The target is a bacterial DUF3788 domain-containing protein.

Target sequence: MDWNTLYSKEKSPSMEQVTEYINNSLWTDFNNRIQSTYRTRPWMEYSRCSMQSGWNIKYKKGGKSLCTLYPMQGYFIALVVVGSRELTEAEFLMPQCSDYVQTVFKNTKTGNGQKWLMLDVRDREIMDDVFRLINLRKRIPS

Starting antibody Fv, numbered sequentially along each chain: VH: QITLKESGPTLVKPTQTLTLTCTFSGFSLSTEVYIDSWIRQPPGKALEWLASILYNDDKSYNPSLKSRLTVTKDTSKNQVVLTMTNMDPVDTATYYCARLTVTMKEYWGQGTLVTVSS VL: DIQMTQSPSSLSTSVGDRVTITCRASQDINKYLAWYQQKPGKAPKLLIYDASKLESGVASRFSGSGSGTDFTFTISSLQPEDVATYFCQQRNGRPWTFGQGTKLEIK

Backbone model:
């Protein structure tokens, strides 16, 4: 059953229900890692955005977004923003990343000097790449 | 003005654990994004990448050696440390540390020859 | 693992000659190939990165070309100080892997 059908705006899921829907240990590993690394907690939010509507999970630190996570059956999507000040560093790191992440980075348009990367987190290699990119975001002075 | 220096034992007996330290000095410019690597070269043979540790503490290891390798970093001492367990005579090589920076500059230490024999 | 096949394994030629060394990757590595020079008893020195970009301070007689799987390194006019072993390295997949090297000598 589709995520938005299970959990309408009036029907906020618990984190346990998110974990059940995704049904992938990568989800638990991702959440444990981001919380321990950045000493942060998840925020459940509802979005009417046409690209990815419904309940999503956000992580923030120091007033900056780390990522937005969208539940899928068997995997999840991570939205990570690479800001204009991080683009050169992100390009430097691309050879360390999987072919999938390199391709998404190359094909994502730069808007207002930023790339809004939508990454399907299906395996640990991709998860490691997402954390490399999140780390660039956290390092930017405000 | 950036220099790297490998330090550690030059002679190790079979089965012992090797610990090598790379000390970085001469930083006059802050380079926030970099990759530090350990590479070895057996006498007369090709270079072999062992492990890398990124500025953000991400680590990667050569899969053929992963069970024997640990790389760590101590930023307060400007050091990167490689530990390799269960040394064997085939591990005799010159061991190098290297840093690749975001400007695509690459710095190597002079290397240290580690001989493994009884 | 991505295998790097380098040829020739050794080369003996004269000062002023054009030298060509090739490197083939077992799978597509995009442009992420480096060329190194190593003299006896010394650490490798990076000459070329991203297949064709010269490292700062490297003489213009050194050049590189190629993408995908087939790469070429060239010395346009061999100098006495160029006697060394030359290696390619791929940087697009882990483990990073090196060619076996080409030993360059002067007749």

None of these binders has been made or tested, so every structure and binding effect is a prediction.

Problem: The starting design is the first baseline. Its VH Asp58 forms a salt bridge with target Arg132, and VL Asn92 hydrogen-bonds to target Gln102. Does a variant with VH D58E and VL N92L bind more tightly?

Solution: No; predicted binding is far weaker, and the baseline stands. No reliable binding position emerges. The longer glutamate may misplace the charge, and leucine's side chain cannot hydrogen-bond, but either mutation could be responsible.

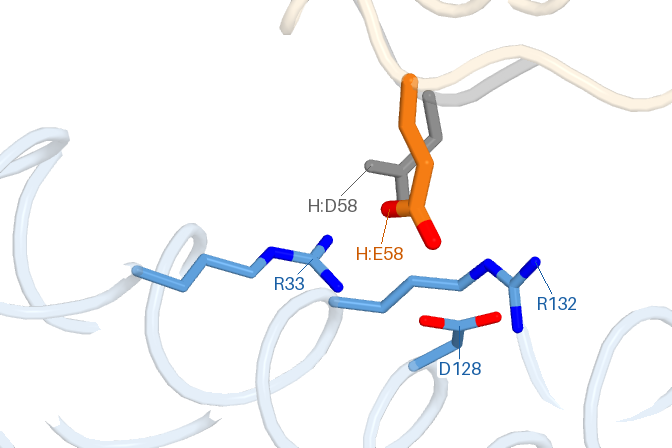
VH D58E, laid onto the baseline's pose, with the old side chain gray, the new one orange and target Arg33, Asp128 and Arg132 blue. Each close-up shows one of several predicted models, with close polar atoms joined by dashes; some don't hold up in repeat predictions, and the text doesn't count them.

Problem: VH Val33 rests against target Glu89 and Phe92, while VH Thr101 only grazes that phenylalanine. Would VH V33R/T101W make the binder better?

Solution: Probably not; it looks far worse. The Fv cannot be placed on the target with confidence. Both new side chains are much larger, so crowding around target Phe92 is plausible, though their effects cannot be separated.

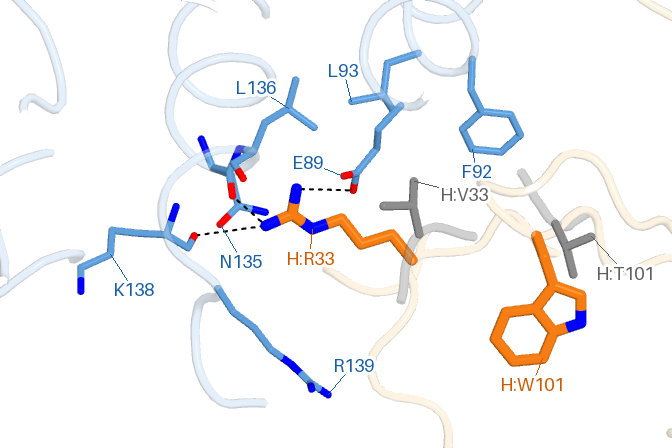
VH V33R/T101W, with target residues including Glu89, Phe92 and Leu93.

Problem: VH Thr101 lies in CDR-H3, at the fringe of target Phe92. What is the expected affinity change for VH T101I alone?

Solution: A large decrease. The variant has no dependable pose, which so light a contact does not explain. Isoleucine keeps threonine's branching but lacks its hydroxyl, so the loop may need a small or polar residue here.

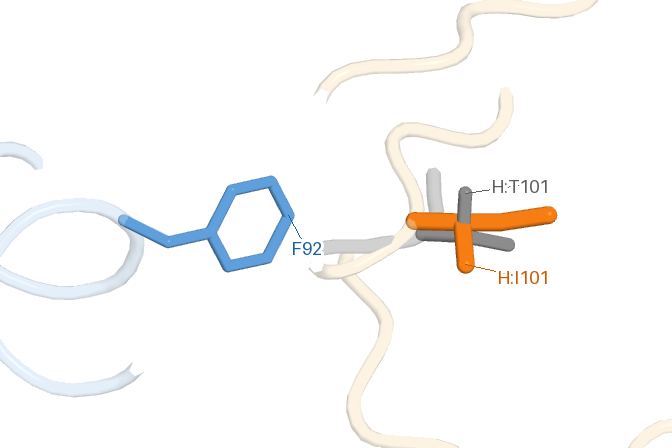
VH T101I beside target Phe92.

Problem: VH Leu100 sits against target Phe92, and VL Tyr32 against target Pro95. Which direction does affinity move with VH L100I and VL Y32D?

Solution: Sharply downward, by prediction. No convincing complex forms in the model. Aspartate replaces an aromatic surface with a charge beside a nonpolar proline, a likely cost, although this pair alone cannot clear the isoleucine.

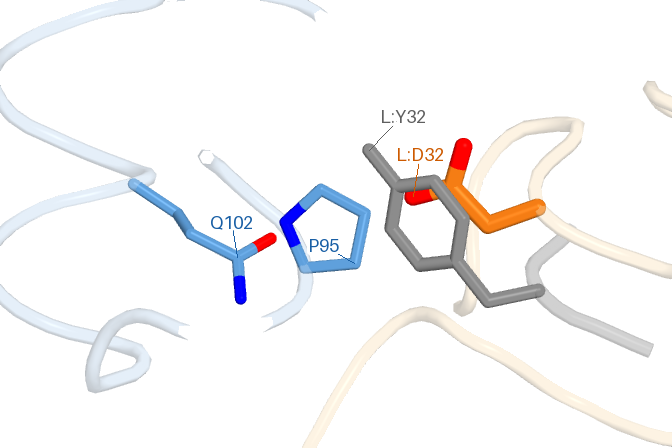
VL Y32D with target Pro95 and Gln102.

Problem: VH Asn56, in CDR-H2, lies against target Asn135. I need a binder at least as good as the baseline. Does VH N56F clear that bar?

Solution: No, it is predicted to fall far short. Its placement is too uncertain to read contacts from. A bulky nonpolar ring may fit poorly beside the target's amide.

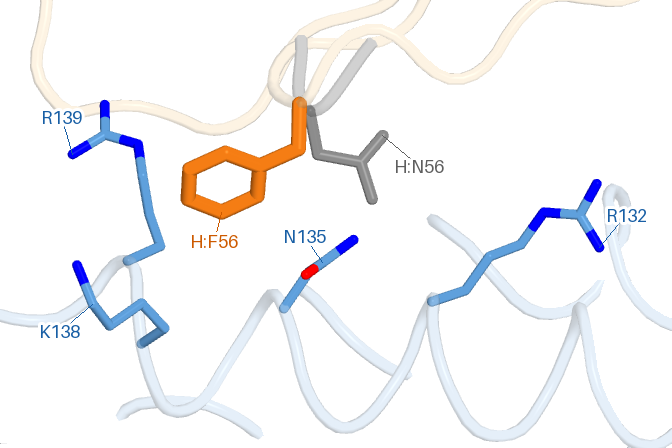
VH N56F with target Arg132, Asn135, Lys138 and Arg139.

Problem: VL Pro95, in CDR-L3, makes no lasting contact with the target. Is the VL P95H variant a stronger binder?

Solution: Yes, it is modelled as stronger and becomes the baseline. The histidine has no steady target partner either, but VL Gly93 gains a backbone-to-backbone hydrogen bond with target Pro95, and VH Leu54 now meets target Arg132. Replacing the rigid proline may let the loop settle into a better shape.

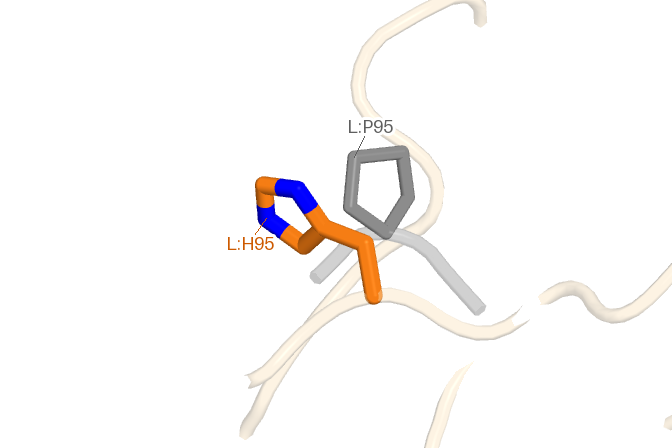
VL P95H, with no target residue near enough to draw.

Problem: VH Tyr55 touches target Leu93 and Asn135 and hydrogen-bonds to the latter. Does the VH Y55F variant bind more tightly than the baseline?

Solution: No, predicted binding is essentially unchanged, and the mutation is not kept. Phenylalanine retains target Leu93 and trades Asn135 for Leu136. The added nonpolar contact may offset the lost hydrogen bond.

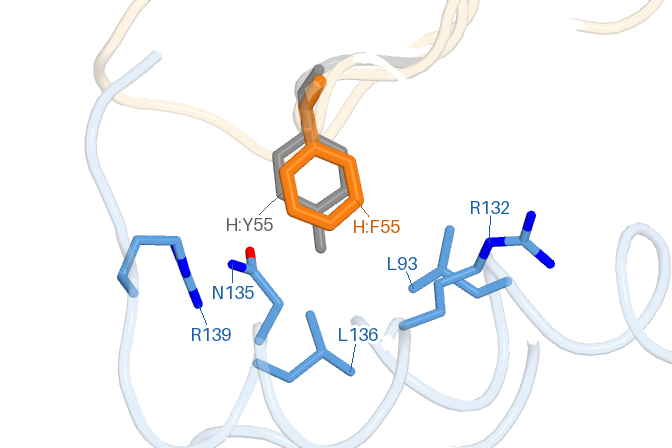
VH Y55F with target Leu93, Arg132, Asn135, Leu136 and Arg139.

Problem: VH Val102 nestles against target Thr88, Glu89 and Phe92, and VL Trp96 leans on target Gln96. Would VH V102L with VL W96T make the binder better?

Solution: Probably not; it looks worse. Leucine keeps the same partners, while threonine loses steady contact with the target. The cost could come from extra bulk in CDR-H3, from a small branched residue in CDR-L3, or from both.

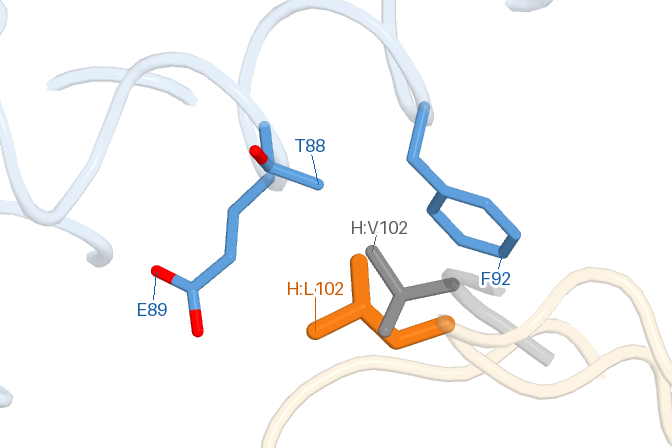
VH V102L with target Thr88, Glu89 and Phe92.

Problem: In the baseline carrying VL His95, VH Thr101 still just brushes target Phe92. What affinity change is expected for VH T101I in this setting?

Solution: Again a large decrease, with no trustworthy pose. The same result in two backgrounds suggests that threonine matters to the binder itself, perhaps by supporting the shape of CDR-H3.

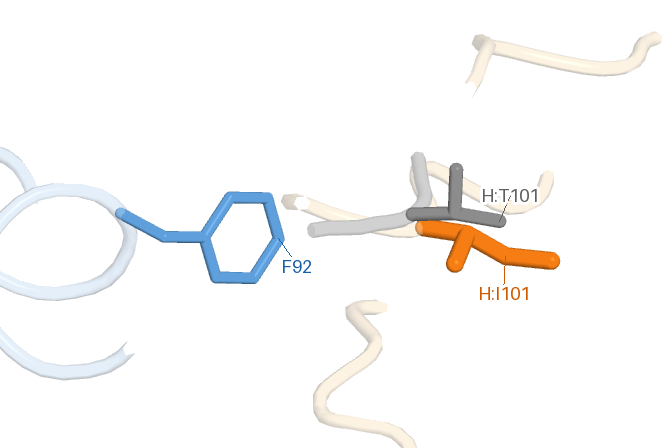
VH T101I, laid onto the baseline's pose, beside target Phe92.

Problem: VH Asn56 contacts target Asn135. VL Arg94 forms a salt bridge with target Asp129 and sits near the like charge of target Arg132. Which way does affinity move with VH N56K and VL R94H?

Solution: Downward, in the prediction. Lysine hydrogen-bonds to the backbone of target Asn135, and histidine touches target Glu125 but makes no salt bridge. VH Tyr55 gains a hydrogen bond to target Glu89, while VH Val33, Leu54 and Val102 lose target Leu93, Arg132 and Glu89, respectively. The lost charge pair and packing probably outweigh the gains, though neither mutation is isolated.

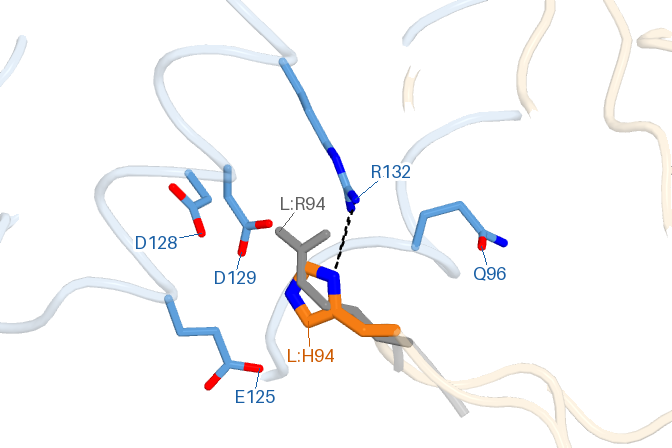
VL R94H with target Gln96, Glu125, Asp128, Asp129 and Arg132.

Problem: VH Asp57, in CDR-H2, has no consistent partner on the target. I need to at least match the baseline. Does VH D57Y manage that?

Solution: Yes, it is predicted to surpass the baseline, and so replaces it. Tyrosine makes no steady target contact either, and VH Leu54 loses target Arg132, so the contacts do not explain the gain.

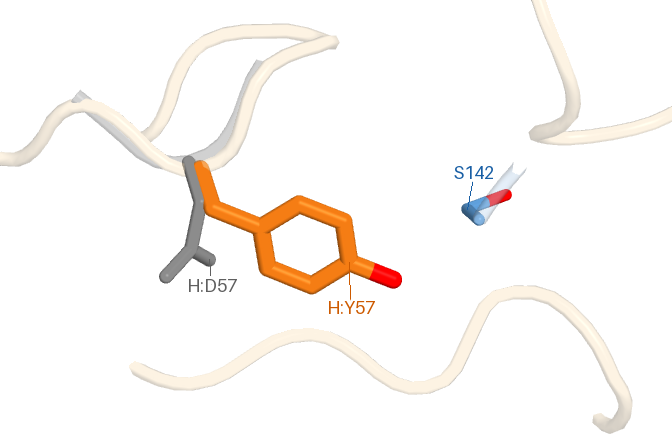
VH D57Y with target Ser142.

Problem: VH Tyr55 now lies against target Leu93 and hydrogen-bonds to target Asn135. Is the VH Y55D variant a stronger binder?

Solution: No, it is modelled as weaker. Aspartate forms a salt bridge with target Arg139 but gives up both earlier contacts. A charge pair apparently cannot replace a ring covering the target's leucine.

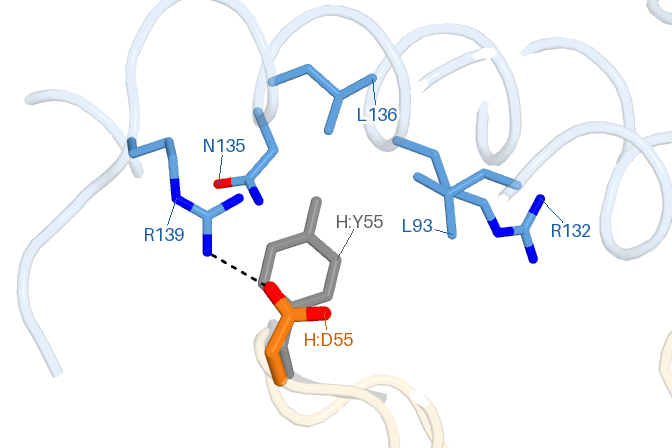
VH Y55D with target Leu93, Arg132, Asn135, Leu136 and Arg139.

Problem: VH Tyr34 only skims target Phe92, while VH Tyr55 has its contact with target Leu93 and its hydrogen bond to Asn135. Does VH Y34V/Y55F bind more tightly than the baseline?

Solution: Yes, predicted binding is tighter, and both mutations are carried forward. Valine still scarcely reaches target Phe92, but phenylalanine fits among target Leu93, Asn135, Leu136 and Arg139. VH Thr31, Val33 and Leu54 gain contact with target Arg139, Leu136 and Arg132, respectively. VH Val102 loses target Glu89, and VL Asn30 loses a hydrogen bond to target Gln102. Since Y55F alone is neutral on an earlier baseline, the smaller valine may help the loops seat, by itself or together with the phenylalanine.

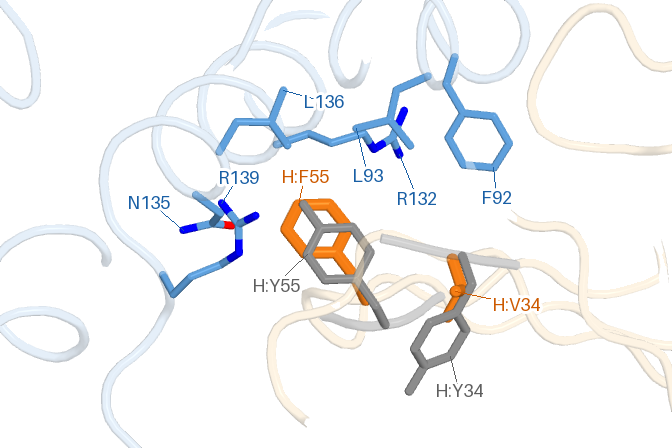
VH Y34V/Y55F with target Phe92, Leu93, Arg132, Asn135, Leu136 and Arg139.

Problem: VL Arg94 now forms salt bridges with target Glu125 and Asp129 and hydrogen-bonds to that glutamate's backbone, while remaining close to the positive target Arg132. Would VL R94E improve the binder?

Solution: Probably not; it looks far worse. Glutamate loses those interactions and merely grazes target Gln96. VH Phe55 also loses target Arg139, and VH Asn56 its hydrogen bond to target Asn135. The acidic patch seems to matter more than any repulsion between the arginines.

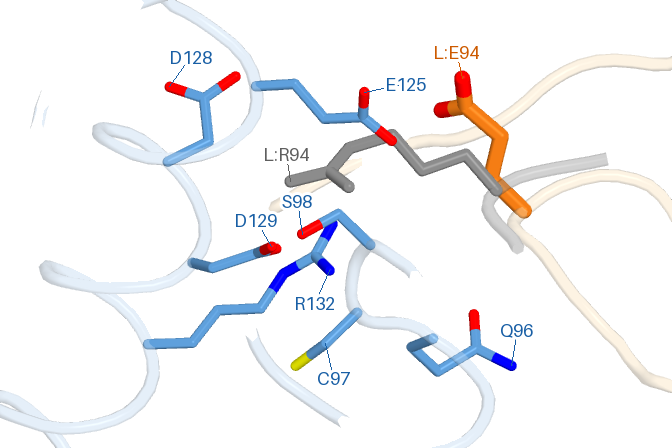
VL R94E with target residues including Gln96, Glu125, Asp129 and Arg132.

Problem: VL Trp96 rests its ring on target Gln96. What is the expected affinity change for VL W96Q?

Solution: None to speak of, and the baseline keeps tryptophan. The new glutamine hardly reaches target Gln96, suggesting that the ring's contact contributes little in this design.

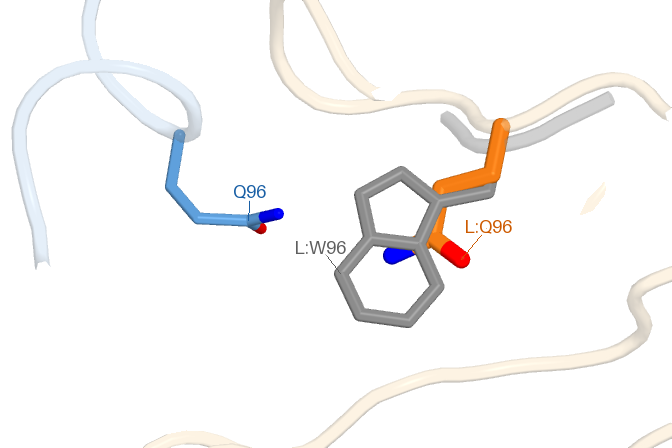
VL W96Q beside target Gln96.

Problem: VH Leu100 remains against target Phe92. Which direction does affinity move with VH L100I alone?

Solution: Nowhere; predicted affinity stays about the same, and leucine is retained. Isoleucine also contacts target Phe92, although VH Thr31 loses its packing and backbone hydrogen bond with target Arg139. This tolerance points to VL Y32D as the likelier cause of the earlier paired loss, though the baseline has since changed.

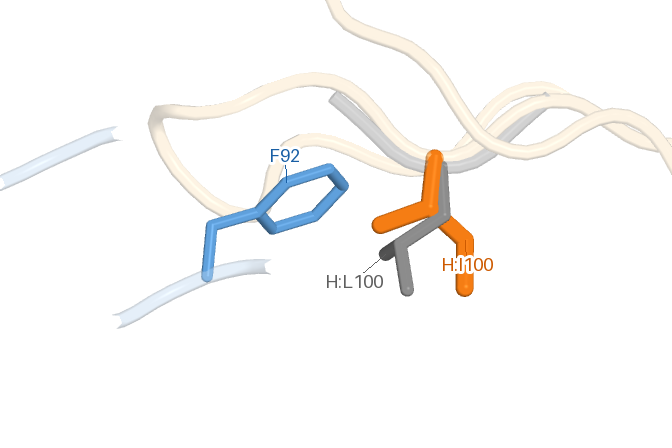
VH L100I beside target Phe92.

Problem: VH Phe55 contacts target Leu93, Asn135, Leu136 and Arg139, and VL Arg91 lightly brushes target Pro95 and Gln96. I need a binder no worse than the baseline. Does VH F55D with VL R91I qualify?

Solution: No, it is predicted to fall far short, with no credible bound arrangement. Losing the ring probably hurts, as with VH Y55D, and the VL mutation may add to the damage.

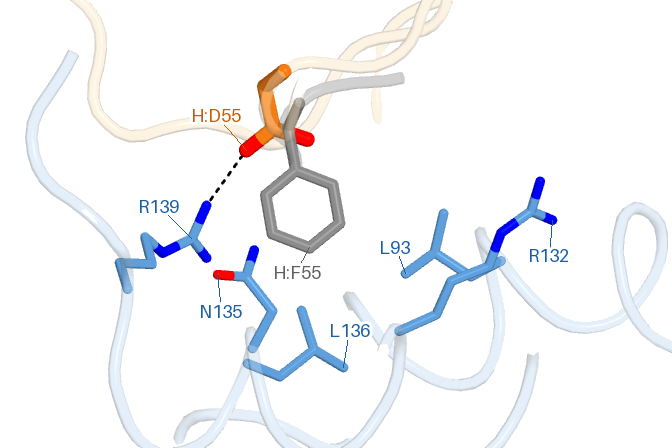
VH F55D with target Leu93, Arg132, Asn135, Leu136 and Arg139.

The best design overall carries VH Y34V/Y55F/D57Y and VL P95H. It is predicted to bind far better than the starting design, and its interface is modelled with confidence.

Final sequence: VH: QITLKESGPTLVKPTQTLTLTCTFSGFSLSTEVVIDSWIRQPPGKALEWLASILFNYDKSYNPSLKSRLTVTKDTSKNQVVLTMTNMDPVDTATYYCARLTVTMKEYWGQGTLVTVSS VL: DIQMTQSPSSLSTSVGDRVTITCRASQDINKYLAWYQQKPGKAPKLLIYDASKLESGVASRFSGSGSGTDFTFTISSLQPEDVATYFCQQRNGRHWTFGQGTKLEIK

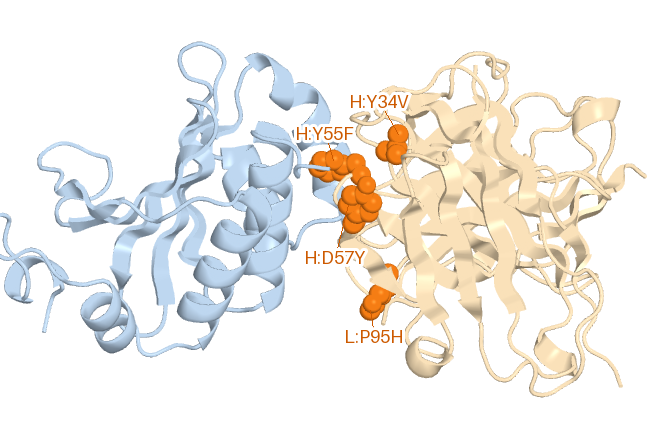
The final complex, with the target pale blue, the binder pale orange and side chains that differ from the start as orange spheres.

The predictions favor a nonpolar center over target Phe92, Leu93 and Leu136, all on helices. VH Val33, Ile35, Leu100, Val102 and Met104 surround the target's phenylalanine, with isoleucine tolerated at VH 100. VH 55 does best with an aromatic ring against the leucines, particularly phenylalanine paired with VH Val34.

Around this center, they favor matched charges and polar partners. VL Arg94 faces target Glu125 and Asp129, and VH Asn56 hydrogen-bonds to target Asn135. VH Asp58 pairs with target Arg33 and Arg132, VL Asn92 with target Gln102, and VL Tyr32 covers target Pro95, although these three are mutated only alongside other positions. VL His95 and VH Tyr57 help without steady target contacts of their own, and VL 96 accepts either tryptophan or glutamine.

The predictions argue against an acidic residue at VH 55 or VL 94, and probably at VL 32. They also disfavor a bulky ring at VH 56 and a larger nonpolar replacement for VH Thr101, even though that threonine makes so little contact with the target.